# Nanobody substitutions against a histidine triad domain protein

The target was a histidine triad domain protein from Erysipelothrix.

Target sequence: MTLFEKIINREIPAKIIWEDEDVIAFLDISQATQGHTLVVPKLATESVLTATPEVVSKVNCTAQMLSLKLMETFGATGVNILTNANEVSGQTVPHYHVHVIPRYDTDELKFVPLQKDHDLDAVYKTYQEKNLTF

Starting nanobody (VHH), numbered sequentially along the chain: EVQLVESGGGVVQPGGSLRLSCAASGFTLILYDNYWYRQAAGIERELIASIKVSEKIDYVDSVKGRFTISRDNSENTMYLQMNSLRAEDTGLYYCAAKQATDIPGVKVPEYWGQGTLVTVSS

Backbone model:
């Protein structure tokens, strides 16, 4: 049973702000920005990579609705919608969840890559050589 | 107010057992990564056991197989079961909690207990 399943079952408390049959949304305790919210499917799956398209769609539509509401409520002028898949990407709870992070200032959060240069043409050549078509 | 309080320390003979408790108030313990540290006299604090929000458990090699970390959500309490105690296990034992977050940030625990003393001697 995941940490979020325990929240869904009311076994541990959370500040729930939205809930329907398929999805629950509650405040992230870190509050990376004011109003930082998690959107979580009630059907547990490990991450976005393992979720069905139906679940992904429901979770993302809920994240969109809540983003608009949180911007109105807190006066945010932007939002980050973020999901981390697997530990290497920073996923801490192995239950698919989407962050809604209202933004008020460009300096409040920074996503800074390591200073490595990747050759765009070489990257593209790799895709071509591996026969990856879209 | 956020607080962590250790208990269960004491004097025990080599080969004996103790169970340490770390009671949390002001926050829900299982929403955090939780840690046990120990500090022997004249030495830096050593991480010895951890339990993450993912429920991943890790131990330092010197306690592996002898110590067991666990949590009881209904009591908002973490435990350290210490078996087959040795003289080198003597020290002050601290519990600590670090907010688990998907967003990069602080790597050290925010909340610490005051410690409980464990003495292993005859």

All structures and binding outcomes described here were predicted by computation, and none was measured.

## 1. Gln99→Trp

The substitution Gln99→Trp, in the binder's CDR3, scored below the starting design. Glutamine had rested against target Ile29 and Ser30, whereas the tryptophan design could not be placed reliably on the target. The rigid indole may have been too bulky for the space beside this target loop. Gln99 was retained.

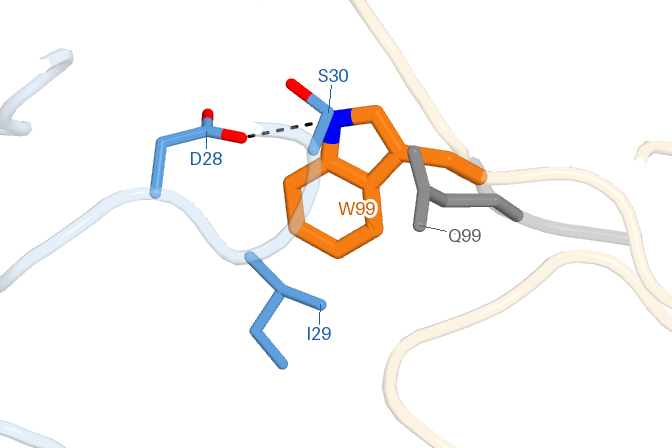
Gln99→Trp beside target Asp28, Ile29 and Ser30, with the old side chain in gray, the new one in orange and target residues in blue. Throughout, dashed lines are the polar contacts of just the one model drawn; only those that persist from model to model count as bonds in the text.

## 2. Thr28→Leu

With Thr28→Leu in CDR1, the nanobody outperformed the starting design in silico. Threonine had only grazed target Ile12 and Pro13, while leucine packed against Pro13. A longer, nonpolar side chain probably covered the proline ring more effectively. This became the best design so far.

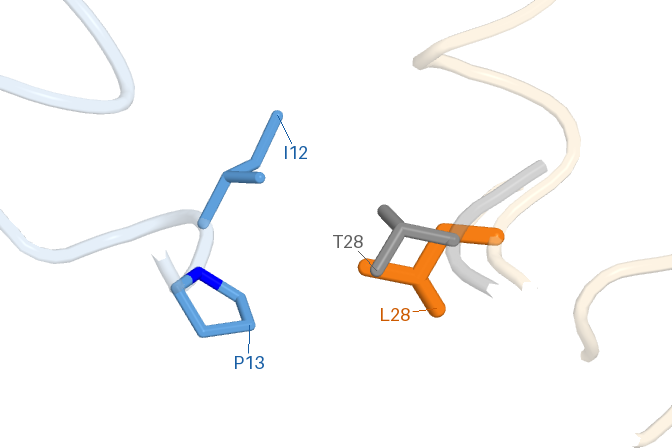
Thr28→Leu with target Ile12 and Pro13.

## 3. Tyr32→Val

Tyr32→Val, also in CDR1, scored far below the best design so far and was set aside. Tyrosine had lain against target Ile29, and with valine no dependable binding arrangement emerged. The aromatic ring may have supported the shape of the binder's loops in a way that a small, branched side chain could not.

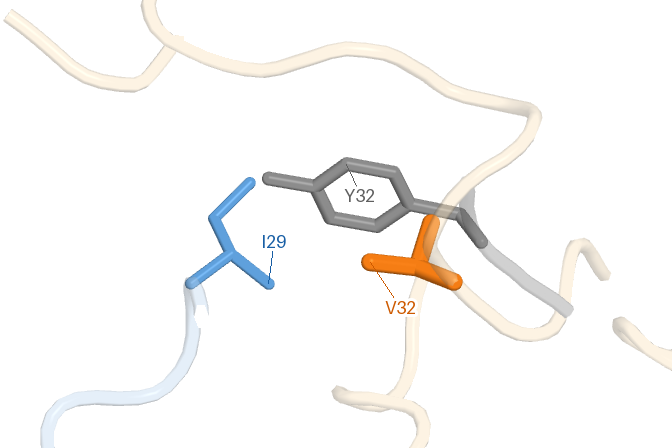
Tyr32→Val near target Ile29.

## 4. Glu55→Tyr

The CDR2 substitution Glu55→Tyr outperformed the best design so far in silico and was carried forward. Glutamate had formed a salt bridge with target Lys6; tyrosine instead leaned on target Thr2. Elsewhere, binder Val53, Ile103 and Pro104 gained packing against target Val93, His99 and Phe111, respectively, while binder Tyr32 loosened from target Ile29. Salt bridges at a protein surface compete with water and often contribute little, so aromatic packing and closer seating of the loops plausibly outweighed the lost charge pair.

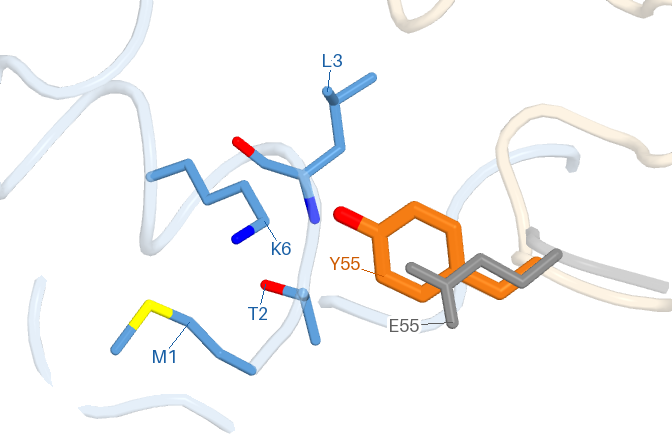
Glu55→Tyr with target Met1, Thr2, Leu3 and Lys6.

## 5. Pro104→Ile

Introducing Pro104→Ile into CDR3 gave a design that scored far below the best so far. Proline had sat against target Phe111, but isoleucine found no lasting partner. Binder Ile103 lost target His36 and His99 while gaining Leu82, and packing on target Ile29 passed from binder Gln99 to Tyr32. These shifts suggested that proline both supplied a contact and restrained the CDR3 backbone. Pro104 was kept.

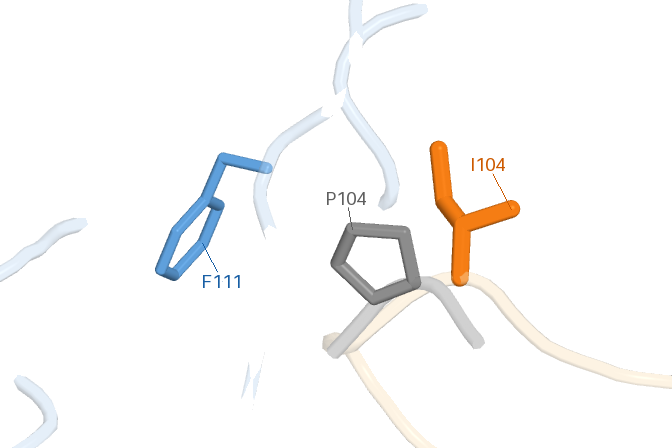
Pro104→Ile beside target Phe111.

## 6. Tyr32→Phe and Gln99→Leu

Together, Tyr32→Phe in CDR1 and Gln99→Leu in CDR3 scored above the best design so far, and both were adopted. Tyr32 had only brushed target Ile29, and Phe32 made no persistent target contact. Leu99 preserved the packing of glutamine against target Ile29 and Ser30. Binder Leu31 also reached target Ile29, and binder Tyr55 hydrogen-bonded to the backbone of target Met1, although binder Ile103 lost target His36. Less polar surroundings may have suited Ile29, but the contributions of the two substitutions could not be separated.

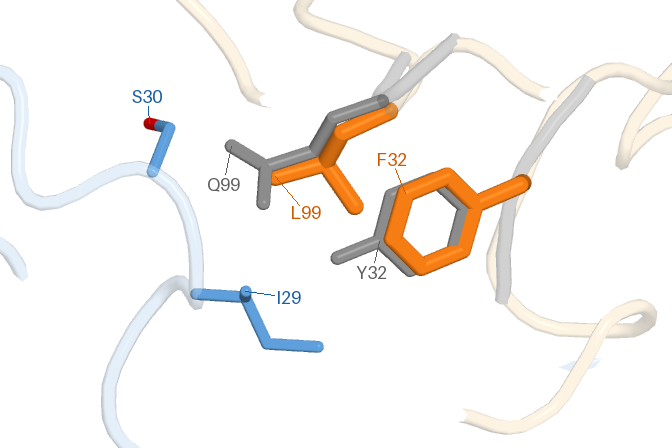
Gln99→Leu and Tyr32→Phe with target Ile29 and Ser30.

## 7. Leu99→Gln and Asp102→Glu

The CDR3 pair Leu99→Gln and Asp102→Glu underperformed the best design so far in silico. Gln99 stayed against target Ile29 and Ser30 and added a hydrogen bond to the Ser30 backbone. Binder Asp102 had hydrogen-bonded to target Thr92, His97 and His99 and, through its own backbone, to Asn84. Glutamate kept these partners and also pressed against target Gly90, Gln91 and Thr92, while binder Ile103 gained target Ala32 and His36.

In CDR2, however, Val53 lost target Leu3 and Val93, and Tyr55 lost its bond to target Met1. The longer acid may have shifted the binder at the expense of CDR2, though removing Leu99 could also have been responsible. Neither substitution was kept.

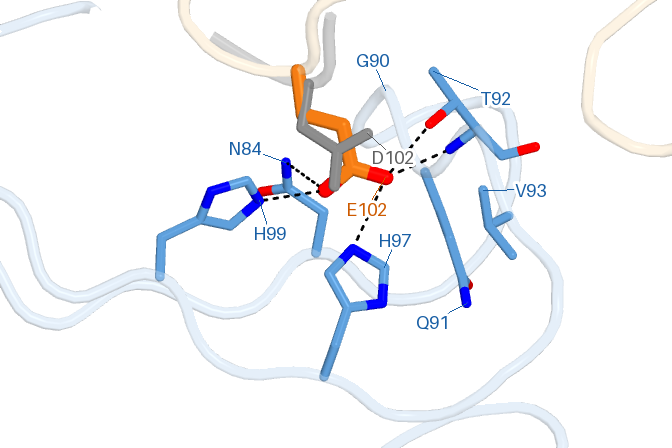
Asp102→Glu among target Asn84, Gly90, Gln91, Thr92, His97 and His99.

## 8. Leu99→Asp and Asp102→Pro

A design combining Leu99→Asp and Asp102→Pro scored far below the best so far and was dropped. It yielded no reliable complex. Asp99 introduced a charge where leucine had met the nonpolar target Ile29. Pro102 lacked both the carboxylate and the backbone amide hydrogen of aspartate, leaving it poorly equipped to bond with target Asn84, Thr92, His97 and His99. Either change could have accounted for the result.

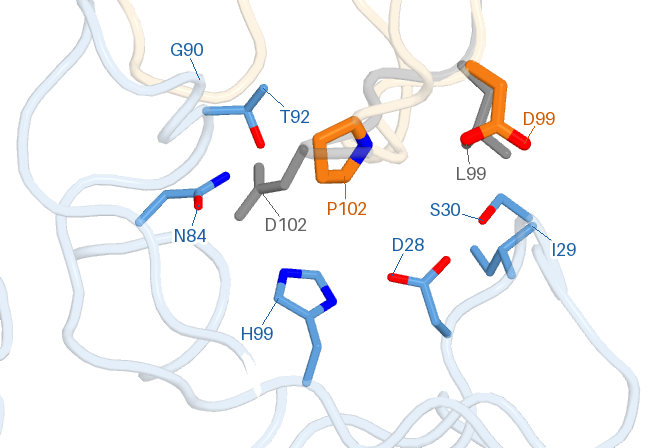
Asp102→Pro and Leu99→Asp laid onto the earlier design's pose, near target Ile29, Ser30, Asn84, Thr92 and His99.

## 9. Lys56→Arg

Lys56→Arg in CDR2 scored about level with the best design so far. Both side chains formed a salt bridge with Glu87, in a target helix. Exchanging an amino group for a guanidinium preserved the positive charge and apparently added little else, so Lys56 remained.

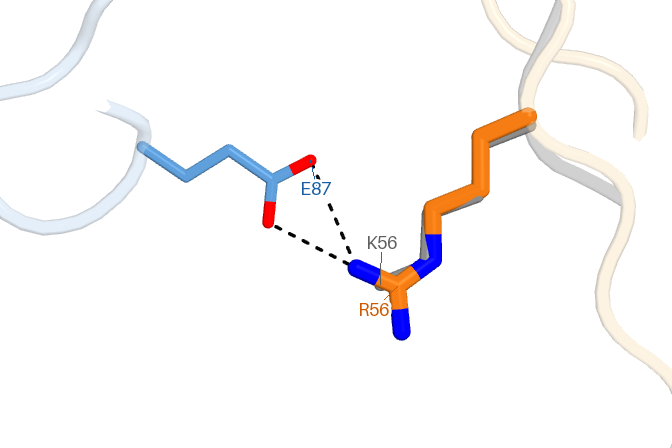
Lys56→Arg with target Glu87.

## 10. Asp102→Tyr

On its own, Asp102→Tyr underperformed the best design so far by a wide margin in silico. Aspartate had been enclosed by hydrogen-bonding partners, including target Thr92, His97 and His99, whereas the tyrosine design had no well-defined bound position. A large, neutral ring probably could neither fit this site nor stand in for the two carboxylate oxygens. The substitution was discarded.

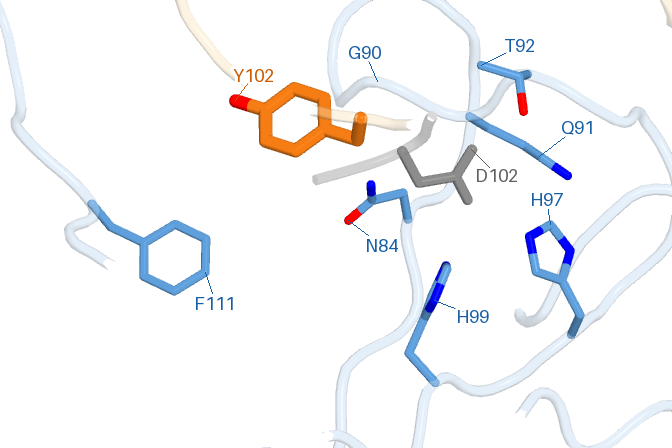
Asp102→Tyr laid onto the earlier design's pose, with target Asn84, Thr92, His97, His99 and Phe111.

## 11. Asp102→His

The design carrying Asp102→His scored far below the best so far. Its placement was uncertain, so no new contacts could be assigned. Histidine can form hydrogen bonds, but it lacks the negative charge and compact shape that aspartate had presented to target His97 and His99. Polarity alone therefore seemed insufficient, and Asp102 stayed.

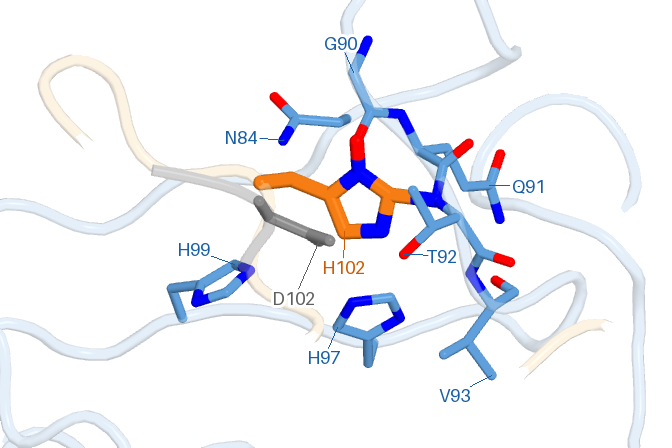
Asp102→His among target Asn84, Thr92, His97 and His99.

## 12. Leu31→Tyr

Leu31→Tyr in CDR1 performed on a par with the best design so far in silico. Leucine had contacted target Leu3 and Ile29. Tyrosine kept both, extended to target Ile7 and Ile12, and hydrogen-bonded to the backbone of target Pro13, while binder Val53 lost target Leu3. That loss, or the cost of removing water from the hydroxyl, may have offset the broader contact. Leu31 was retained.

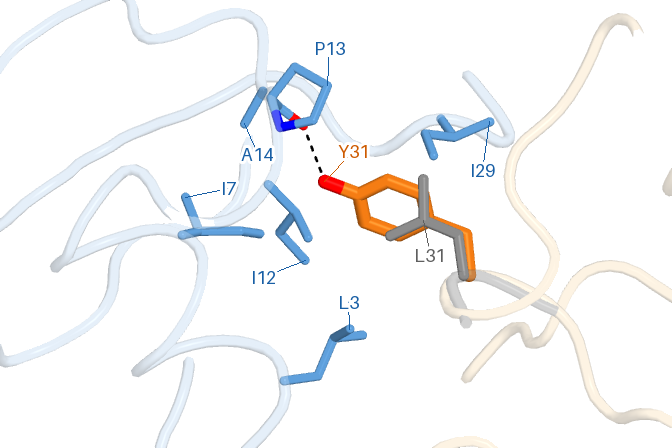
Leu31→Tyr with target Leu3, Ile7, Ile12, Pro13, Ala14 and Ile29.

## 13. Thr101→Ser

After Thr101→Ser in CDR3, the nanobody scored much the same as the best design so far. Either residue only skimmed target Ser30, Gly90 and Thr92, suggesting that the threonine methyl group did little at the interface. The binder kept Thr101.

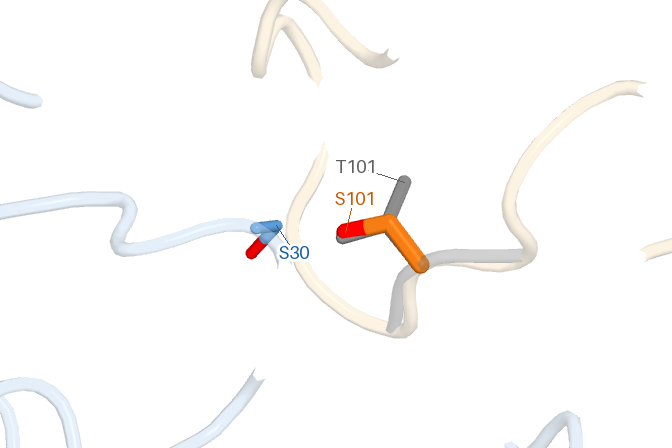
Thr101→Ser near target Ser30.

## 14. Lys107→Glu

The charge reversal Lys107→Glu in CDR3 scored far below the best design so far and was not adopted. Neither side chain touched the target consistently, so direct contacts did not explain the result. Binder Ile103 and Val106 lost target His99 and Ala32, respectively, while binder Leu31 gained target Ile12. An altered CDR3 conformation or longer-range repulsion from the acidic target was possible.

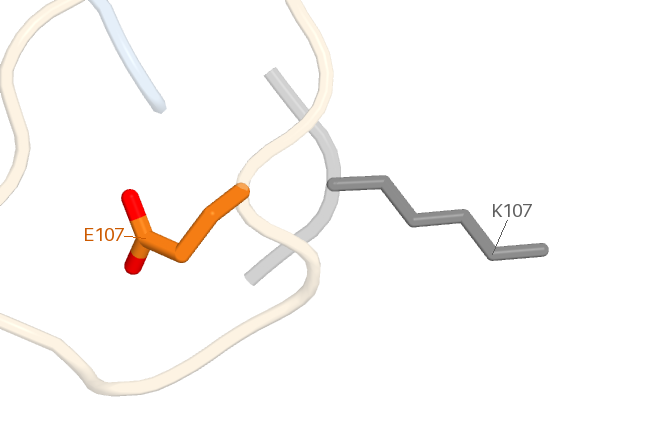
Lys107→Glu with the old binder laid onto the new pose and no target residue close enough to be drawn.

## 15. Tyr55→Glu and Ile103→Leu

Pairing Tyr55→Glu in CDR2 with Ile103→Leu in CDR3 produced a design that underperformed the best so far in silico. Position 55 traded its hydrogen bond to the backbone of target Met1 for a salt bridge with target Lys6. Ile103 had nestled against target His99, Ile101 and Leu109, whereas leucine met Ile101 and Phe111. Binder Val53 also lost target Val93, and binder Val106 lost target Ala32. The outcome agreed with the preference for tyrosine over glutamate in design 4, leaving the separate effect of Leu103 unresolved. Neither substitution was carried forward.

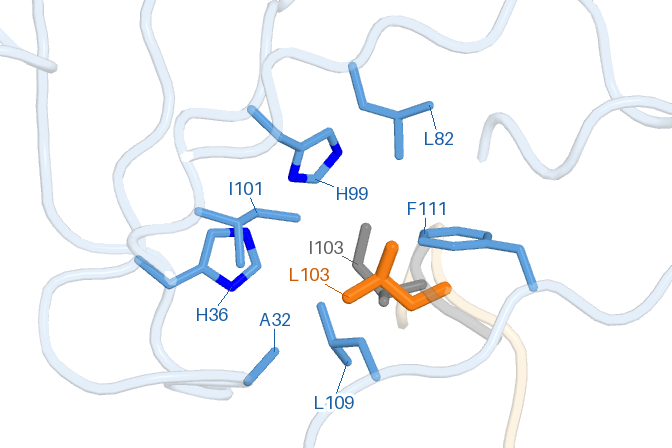
Ile103→Leu among target Ala32, His36, Leu82, His99, Ile101, Leu109 and Phe111.

## 16. Leu99→Arg

Leu99→Arg in CDR3 scored below the best design so far. Like leucine, arginine lay against target Ile29 and Ser30, and it added a hydrogen bond to the Ile29 backbone. Binder Phe32 gained packing on Ile29, but binder Leu31, Ala100 and Ile103 lost target Ile29, Thr92 and His99, respectively. Accommodating the long, charged side chain probably cost more in neighboring contacts than the hydrogen bond returned. Leu99 stayed.

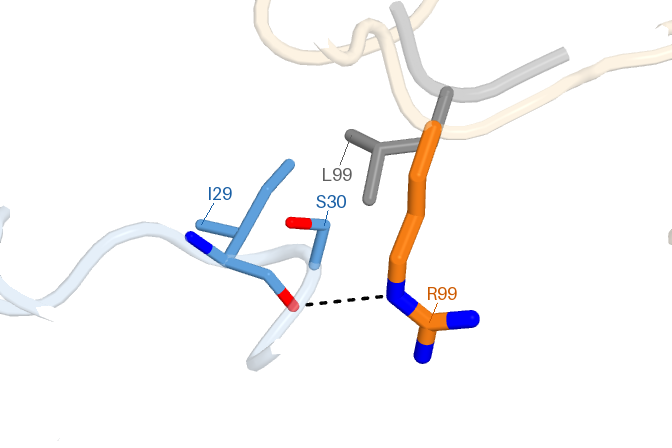
Leu99→Arg beside target Ile29 and Ser30.

## 17. Tyr55→Phe

With Tyr55→Phe in CDR2, the nanobody outperformed the best design so far in silico, and the substitution was kept. The hydrogen bond to the backbone of target Met1 disappeared, and the ring settled against target Thr2, Leu3 and Lys6. The salt bridge between binder Lys56 and target Glu87 was also lost. Nonpolar packing on the target's N-terminal helix appeared to be worth more than these polar interactions.

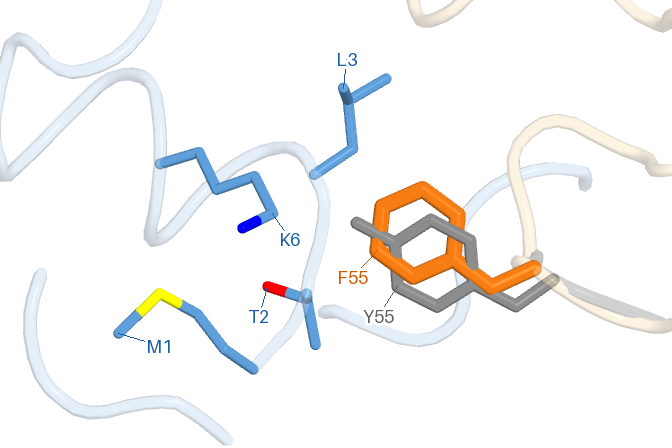
Tyr55→Phe with target Met1, Thr2, Leu3 and Lys6.

## Final design and predicted preferences of the target

Design 17 was the best overall. It differed from the start by Thr28→Leu, Tyr32→Phe, Glu55→Phe and Gln99→Leu, scored far above it, and had a confidently predicted interface.

Final sequence: EVQLVESGGGVVQPGGSLRLSCAASGFLLILFDNYWYRQAAGIERELIASIKVSFKIDYVDSVKGRFTISRDNSENTMYLQMNSLRAEDTGLYYCAAKLATDIPGVKVPEYWGQGTLVTVSS

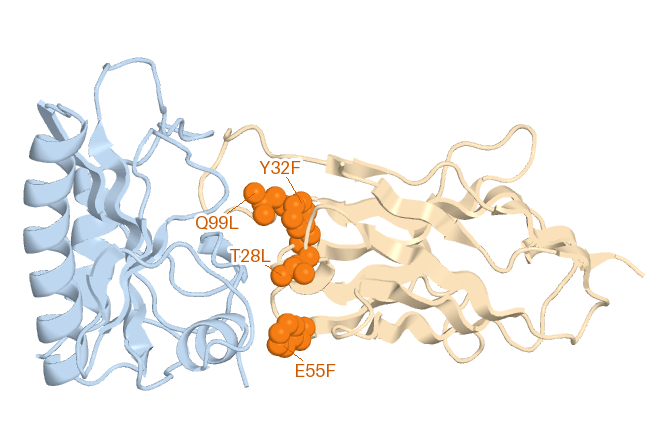
The whole final complex, with the target in pale blue, the binder in pale orange and the side chains that differ from the start as orange spheres.

The predictions favored a compact acidic anchor surrounded by nonpolar packing. Binder Asp102 supplied the anchor, bonding to target Asn84, Thr92, His97 and His99, and every design that replaced it scored lower. Beside it, binder Ile103 met target His99, Ile101 and Leu109, and binder Pro104 covered target Phe111. Binder Ala100 and Val106 extended the CDR3 surface to target Thr92 and Ala32.

Around this center, the favored binder residues were Leu28 against target Pro13, Phe55 against the target's N-terminal helix, and Leu99, introduced with Phe32, against target Ile29 and Ser30. Binder Ile30, Leu31 and Val53 clustered on target Leu3. Tyrosine at binder position 31, arginine at 56 and serine at 101 were tolerated without clear benefit.

The predictions argued against tyrosine or histidine at binder position 102, tryptophan or arginine at 99, glutamate at 55 and isoleucine at 104. They also favored an aromatic residue over valine at 32 and lysine over glutamate at 107, although neither position made a steady target contact in the final design. Added hydrogen bonds brought no predicted advantage in designs 7, 12 and 16, each of which gave up nonpolar packing elsewhere.